Scientist: The target is an OB-fold protein from Pseudomonadota: MSGDTLLPFAEGIFTGDGTITELVGSLCTACGAQHFPARTHCPDDMTETETVNLGGSGTLYSATVIRTKPPFGLPAPYAVGYVDLDAHPLRIFMLLDPAHTEDFRIGMPLDLRSGALGVGLGGEPCIRPYFTPALKD

The starting nanobody, numbered sequentially along its chain, is: QVQLAESGGGLVQPGGSLRLSCSASGGDFIIQDAGWYRQAPGKQRELVASILGLFGTRTNYADSVKGRFTISRDNVEKRVYLEMNNLKPEDTAVYYCNAVVLFLDYWGQGTQVTVSS

Structure prediction before any mutation:
């Protein structure tokens, strides 16, 4: 095993210090709209945006299972879906935990995690964020 | 592995029309956001049009093309289109397709659009 530390698959998508994973989005200072992934300018009025922490908690709105030809070395099948963030008025598109591909249900509470999953643009192993079923309660 | 390919460029007279197409290949995936950018010689690449979200409900256009250009997408075929009407010499540029797949930006190789009498 090379003891190399894996890097995030992309900059500006999520943060974490090894204990908590949270999404990074943007806030339009003119109209208050929020977006994920973060945008440098608001699509409505072209005002420069500020980064905002979107947390790591959501509720599943919809899920789709993709059964063949996954990109980025993701497993087949893999799941994606829309998630309503609990602390922000956003519905975002997101990767869902491949270990639970057949377990997702609409309305399910979800927690954001990150871990080694697939490859980056250069084909290197990387860390990806994904929503997984919340284990509490 | 994800690849974008543009088509539909060419030479057209002022006032003419072109339809650009962008095809995405390299796997079974969903395009999150898409856009068209252009770059004229000696200038920086600029946004022409964007279509945001899987359902394509939010579109944005550069002021110079509003009312003349229309972006659309076909999620089943993984294609993105730019309908360009009433073309002007200042629209001459290489046009690039952009797509976001699982939060990564992909770009096509570009297609030349030349508007000249």
């Amino acid at each position: 095993m090379s003891g190399d530390t894996l890097l995030p698959f992309a900059e500006g998508i999520f943060t974490g210090d090894g204990t908590i994973t949270e999404l990074v989005g943007s806030l339009c200072t003119a109209c208050g709209a929020q977006h994920f992934p973060a945008r440098t300018h608001c699509p409505d009025d072209m005002t420069e945006t500020e980064t905002v922490n979107l947390g790591g908690s959501g509720t599943l709105y919809s899920a789709t299972v993709i059964r063949t030809k996954p990109p980025f070395g993701l497993p087949a099948p893999y799941a994606v879906g829309y998630v309503d963030l609990d602390a922000h008025p956003l519905r975002i598109f997101m990767l869902l935990d491949p270990a639970h591909t057949e377990d997702f249900r609409i309305g399910m509470p979800l927690d954001l995690r990150s871990g080694a999953l697939g490859v980056g643009l250069g084909g290197e192993p990387c860390i990806r964020p994904y929503f997984t079923p919340a284990l509490k309660d | 592995q994800v690849q974008l390919a543009e088509s539909g460029g060419g030479l057209v007279q002022p006032g003419g029309s072109l339809r650009l197409s962008c095809s995405a290949s390299g796997g079974d995936f969903i395009i999150q956001d898409a856009g068209w950018y252009r770059q004229a010689p000696g200038k920086q690449r600029e946004l022409v049009a964007s279509i945001l979200g899987l359902f394509g409900t939010r579109t944005n256009y550069a002021d110079s093309v509003k009312g003349r250009f229309t972006i659309s997408r076909d999620n089943v075929e993984k294609r993105v289109y730019l309908e360009m009407n009433n073309l002007k010499p200042e629209d001459t540029a290489v046009y690039y397709c952009n797509a976001v797949v699982l939060f990564l930006d992909y770009w096509g190789q570009g297609t030349q659009v030349t508007v000249s009498s």

Colleague: All structures and binding effects here are predictions; none of these binders has been made or tested.

Scientist: The first candidate is L54->A + D105->N. In the binder's CDR2, L54 packs against target Y82 and F93, with a backbone hydrogen bond to Y82. D105, in CDR3, has no lasting contact. What happens?

Colleague: Computed binding goes up, making this the parent, the design to beat. A54 keeps its bond and packing with Y82, while N105 stays uninvolved. A smaller side chain or the lost charge might help, but their effects can't be separated.

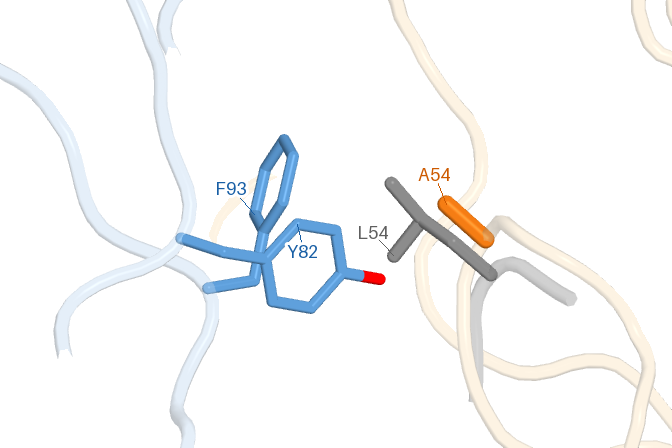
L54->A beside target Y82 and F93, with the old side chain gray, the new one orange and target residues blue. Dashes in these pictures mark polar contacts in a single prediction; the description keeps to bonds found in a majority of the models.

Scientist: What about F29->I + D33->S in CDR1? F29 grazes target I66, P71 and Y78, and D33 forms a salt bridge with target R39.

Colleague: Computed binding goes down sharply, and no reliable pose emerges. Losing the ring, the charge pairing or both could be responsible.

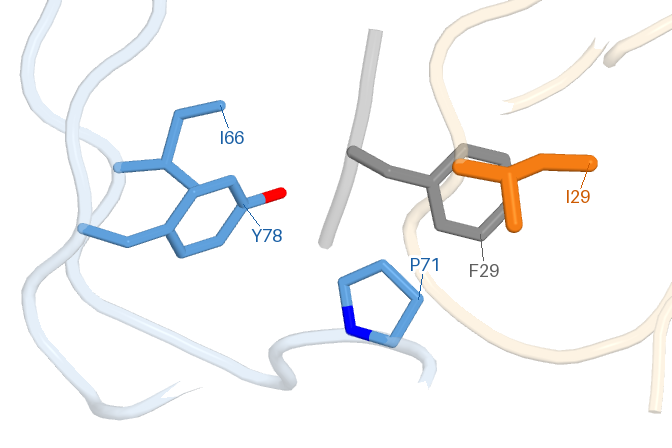
F29->I with target I66, P71 and Y78.

Scientist: Next is I30->L + Y106->I. I30, in CDR1, rests against target T64, I66 and F93, and Y106, in CDR3, against target F72 and L121.

Colleague: Computed binding is about the same, so the parent stays. L30 loses steady contact, and I106 keeps only L121. The pose shifts and binder L47 picks up target H41 and M46, which may compensate.

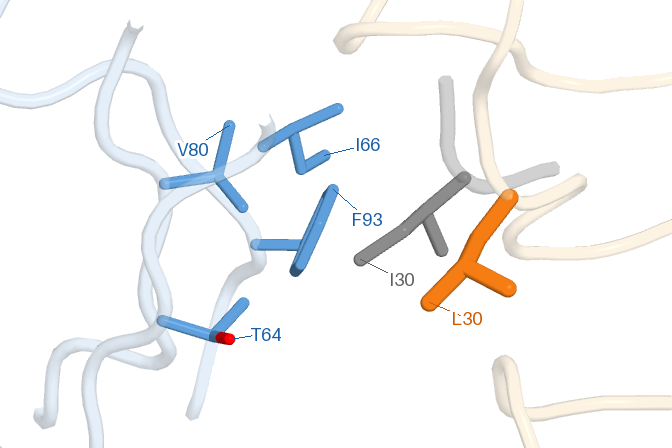
I30->L with target T64, I66, V80 and F93.

Scientist: And Q32->A? This CDR1 glutamine packs against target F93.

Colleague: There is little change in computed binding. Alanine still reaches F93, so the glutamine's amide seems dispensable.

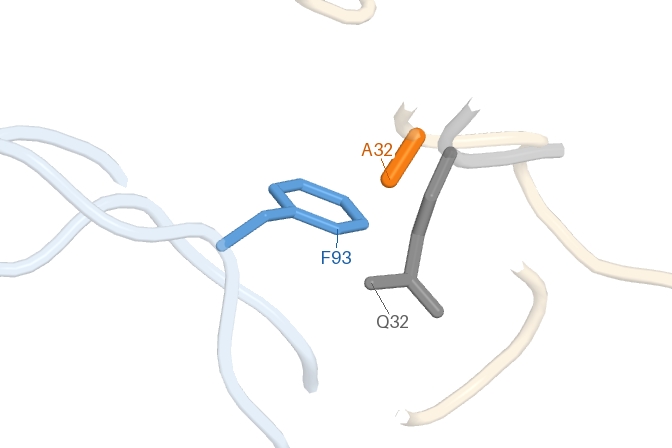
Q32->A beside target F93.

Scientist: F103->G removes a CDR3 ring that sits against target F9, I13, F36, P37 and M94. How does that fare?

Colleague: Computed binding holds level. Glycine only brushes I13, F36 and P37, while binder L47 and S50 gain contacts around target P43. Those may offset the loss, or the ring may contribute less than its contacts suggest.

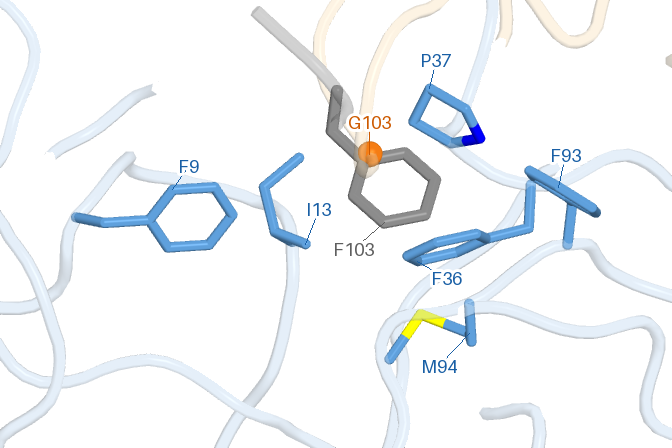
F103->G with target F9, I13, F36, P37, F93 and M94.

Scientist: What does F29->L do, given the phenylalanine's light contact with target I66, P71 and Y78?

Colleague: Computed binding goes down. Leucine finds no steady partner, and neighboring binder D28 loses its backbone hydrogen bond to target Y78. The ring may help hold CDR1 in shape, which would also fit the drop with F29->I + D33->S.

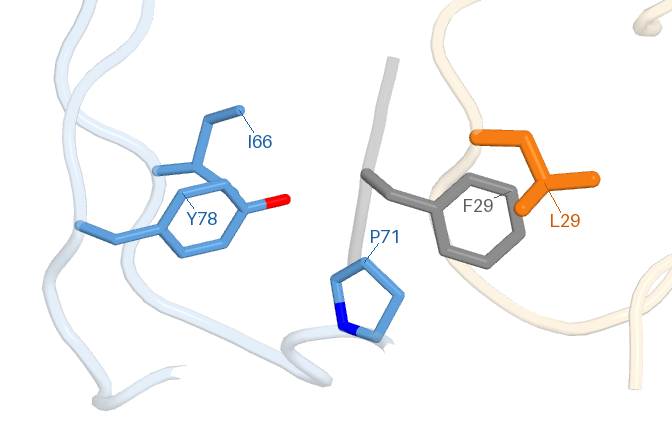
F29->L with target I66, P71 and Y78.

Scientist: Then comes D28->R in CDR1. The aspartate packs against target T68 and K69, hydrogen bonds to T68, and uses its backbone to bond with K69 and Y78.

Colleague: Computed binding hardly moves, though the pose does. Arginine loses those bonds and puts a positive charge near K69. New contacts from binder Y37 and L47 to target H41 may make up the difference. The parent stays.

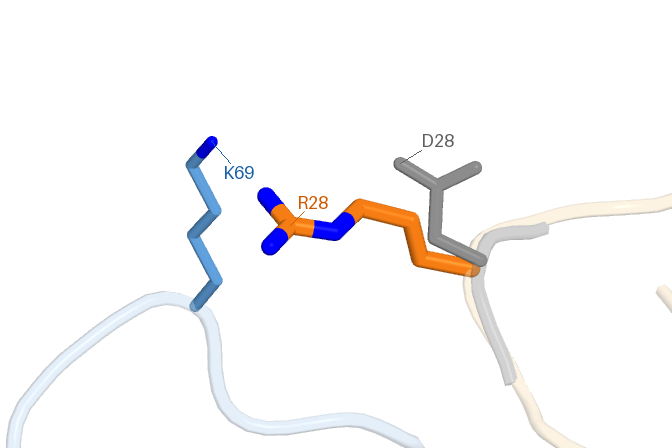
D28->R near target K69, with the old binder laid onto the new pose.

Scientist: What about F103->E, putting a charge where the ring meets target F9, I13, F36, P37 and M94?

Colleague: Up goes computed binding, and this becomes the parent. Glutamate packs against F36 and M94 and hydrogen bonds to the backbone of target L95. Binder V100 also gains target P37. The largely nonpolar patch apparently accommodates a polar group, though these contacts don't settle why the design improves.

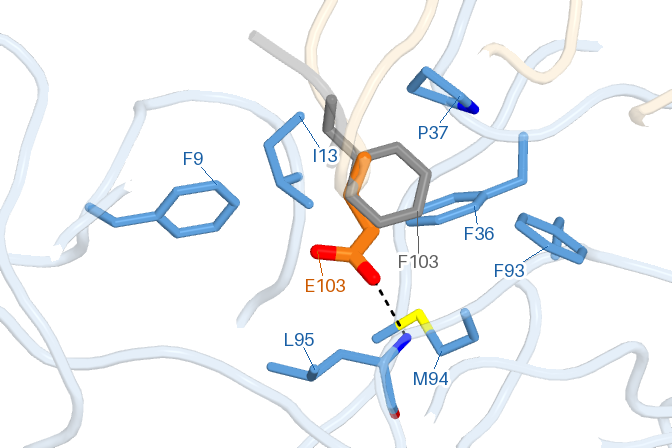
F103->E with target F9, I13, F36, P37, F93, M94 and L95.

Scientist: And D33->S alone, replacing the salt-bridge partner of target R39?

Colleague: Computed binding is essentially unchanged, although serine only grazes R39. The bridge seems expendable in this parent. That points toward F29->I in the earlier large drop, but the parent was different then.

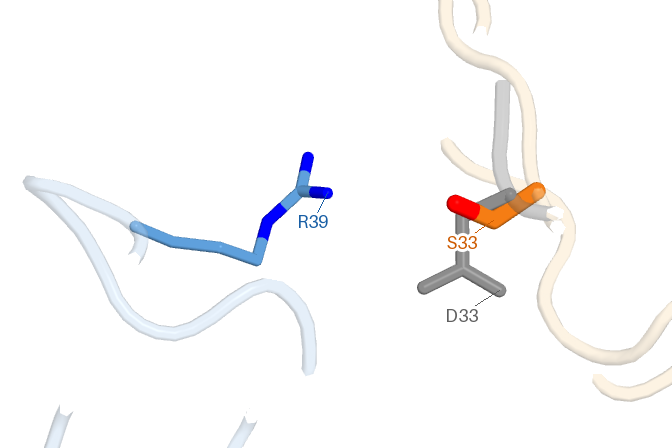
D33->S beside target R39.

Scientist: The next candidate is E103->V. Glutamate touches target F36 and M94 and bonds to the L95 backbone.

Colleague: Computed binding stays about where it was. Valine cannot make that bond, but packs against target F9, I13, F36 and P37. Nonpolar contact seems a fair exchange.

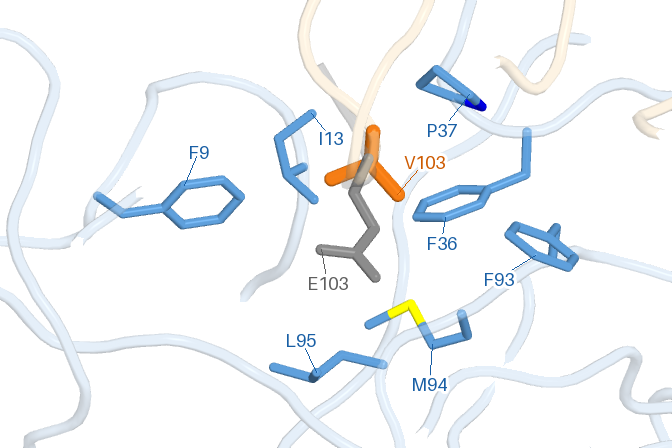
E103->V with target F9, I13, F36, P37, F93, M94 and L95.

Scientist: What if E103->Q keeps the shape that meets target F36, M94 and L95, but removes the charge?

Colleague: Again, computed binding is level. Glutamine lies against target F9, I13, F36 and M94 without the L95 bond, so neither that bond nor the charge appears necessary.

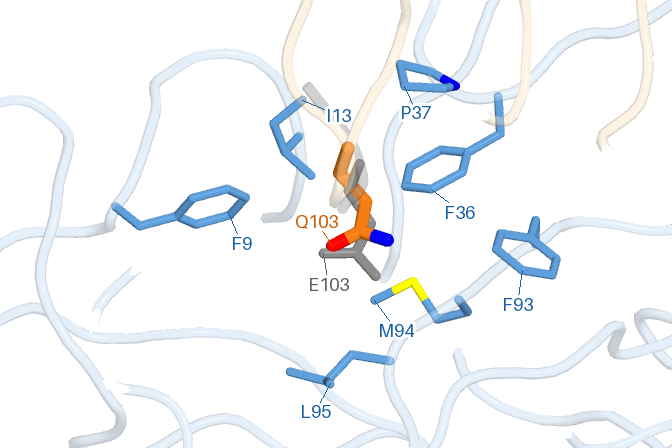
E103->Q with target F9, I13, F36, P37, F93, M94 and L95.

Scientist: Now L102->Y + E103->V, both in CDR3. L102 nestles against target P71, F72 and L74, and E103 meets F36, M94 and L95.

Colleague: Computed binding goes down. Tyrosine keeps P71 and F72, reaches target V80 and F93 and hydrogen bonds to target Y78, but leaves L74. Valine packs as it did alone, when it was neutral, so L102->Y is the likely cause. This site may suit leucine better than a bulky ring with a polar tip.

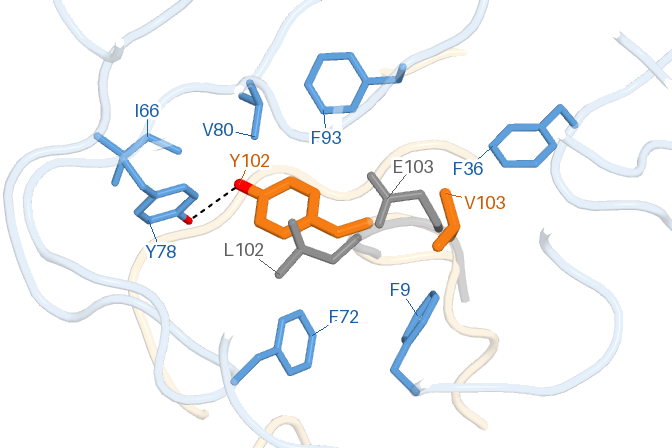
L102->Y + E103->V with target F9, F36, I66, F72, Y78, V80 and F93.

Scientist: How about E103->I, again replacing glutamate's contacts with target F36, M94 and L95?

Colleague: Computed binding shows no real change. Isoleucine covers target F9, I13, F36 and M94, while binder D33 loses its salt bridge to target R39. Position 103 looks permissive, and the parent keeps glutamate.

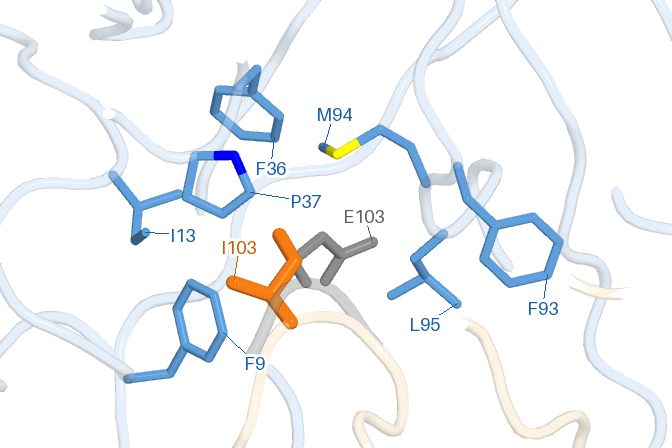
E103->I with target F9, I13, F36, P37, F93, M94 and L95.

Scientist: In CDR2, G53->L adds bulk where glycine just brushes target Y82. What follows?

Colleague: Computed binding is much the same. Leucine also only skims Y82, while binder A54 swaps its backbone bond from Y82 to target R91. The loop seems to adjust without profiting.

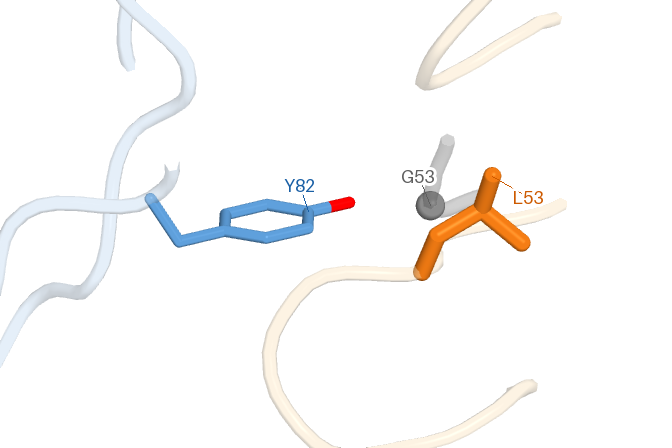
G53->L beside target Y82.

Scientist: Next is V100->Y + Y106->F, in CDR3. V100 touches target P37, and Y106 lies against target F72 and L121.

Colleague: Computed binding goes up, and both substitutions enter the parent. Y100 keeps P37 and adds packing and a hydrogen bond with target R39. F106 keeps both nonpolar partners, which need no hydroxyl. Either substitution could account for the gain.

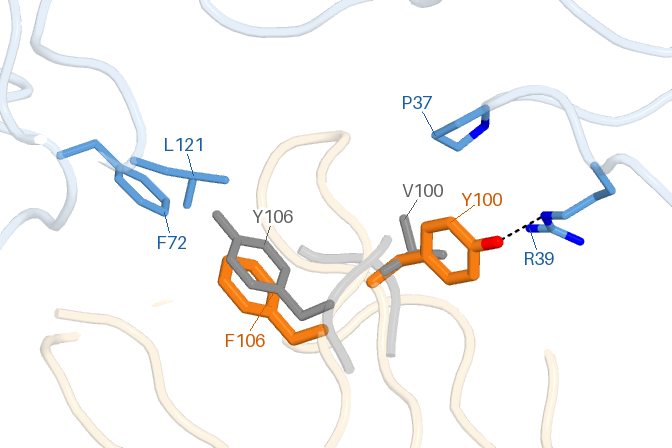
V100->Y + Y106->F with target P37, R39, F72 and L121.

Scientist: And I30->L + V101->A? I30 packs against target T64, I66 and F93, while V101, in CDR3, has no persistent contact.

Colleague: This time computed binding goes down. L30 loses I66, A101 makes no lasting contact, and binder L102 loses target L95. Isoleucine may fit better, or valine may support the loop. I30->L was tolerated in another pairing, so the cause remains open.

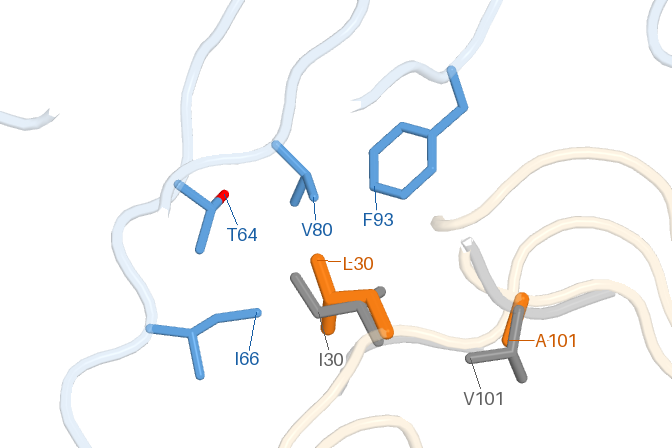
I30->L + V101->A with target T64, I66, V80 and F93.

Scientist: What about G53->S + L104->A? G53 grazes target Y82, and L104, in CDR3, fits against target F9, F72 and L121.

Colleague: Down goes computed binding, even though serine hydrogen bonds to Y82. A104 retains only F9, and binder L102 loses target P71 and L74. Reduced nonpolar packing is a plausible reason, though serine's part isn't isolated.

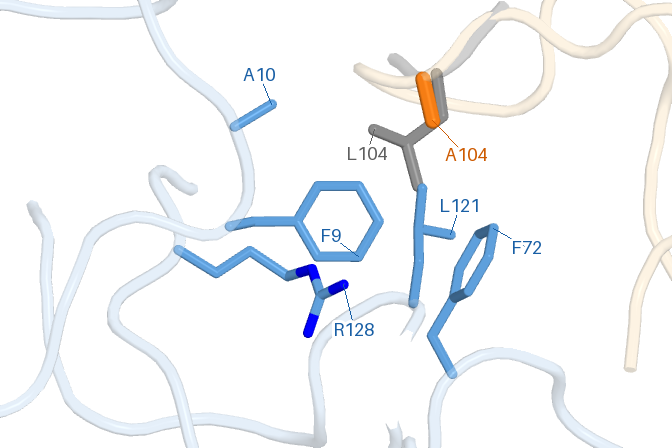
L104->A with target F9, A10, F72, L121 and R128.

Scientist: Y100->V restores the valine, replacing a tyrosine that packs against target P37 and R39 and bonds to R39.

Colleague: Computed binding stays about level, and the parent stands. Valine keeps only P37, so the R39 contacts seem optional. That hints that Y106->F mattered in the earlier gain, without establishing it.

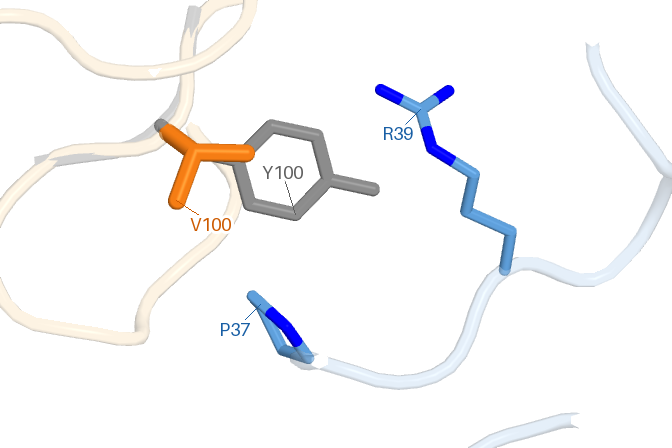
Y100->V with target P37 and R39.

Scientist: Which design comes out best overall?

Colleague: The one with L54->A + F103->E + D105->N + V100->Y + Y106->F. Its computed binding is far above the starting design's, and its interface is predicted with confidence: QVQLAESGGGLVQPGGSLRLSCSASGGDFIIQDAGWYRQAPGKQRELVASILGAFGTRTNYADSVKGRFTISRDNVEKRVYLEMNNLKPEDTAVYYCNAYVLELNFWGQGTQVTVSS

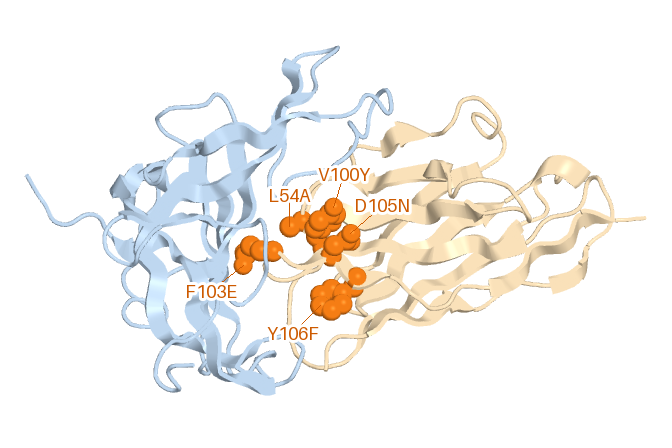
The whole final complex, with the target pale blue, the binder pale orange and side chains that differ from the start as orange spheres.

Scientist: So what does this target want from a binder?

Colleague: The predictions favor nonpolar CDR3 side chains around target F72: leucine at binder 102, also reaching P71 and L74, leucine at 104, reaching F9 and L121, and phenylalanine at 106, reaching L121. In CDR1 they favor phenylalanine at 29, near target P71, and less certainly isoleucine at 30, against T64, I66 and F93. Alanine suffices at binder 54, where the backbone bonds to target Y82.

Binder 103 accepts glutamate, glutamine, valine or isoleucine about equally, and the polar side chains at 28, 32, 33 and 100 each look replaceable. The predictions argue against leucine at 29 and probably isoleucine there, and against tyrosine at 102. More tentatively, they discourage shrinking L104 or pairing leucine at 30 with alanine at 101. An added hydrogen bond does not reliably raise computed binding, so preserving the nonpolar fit looks the safer course.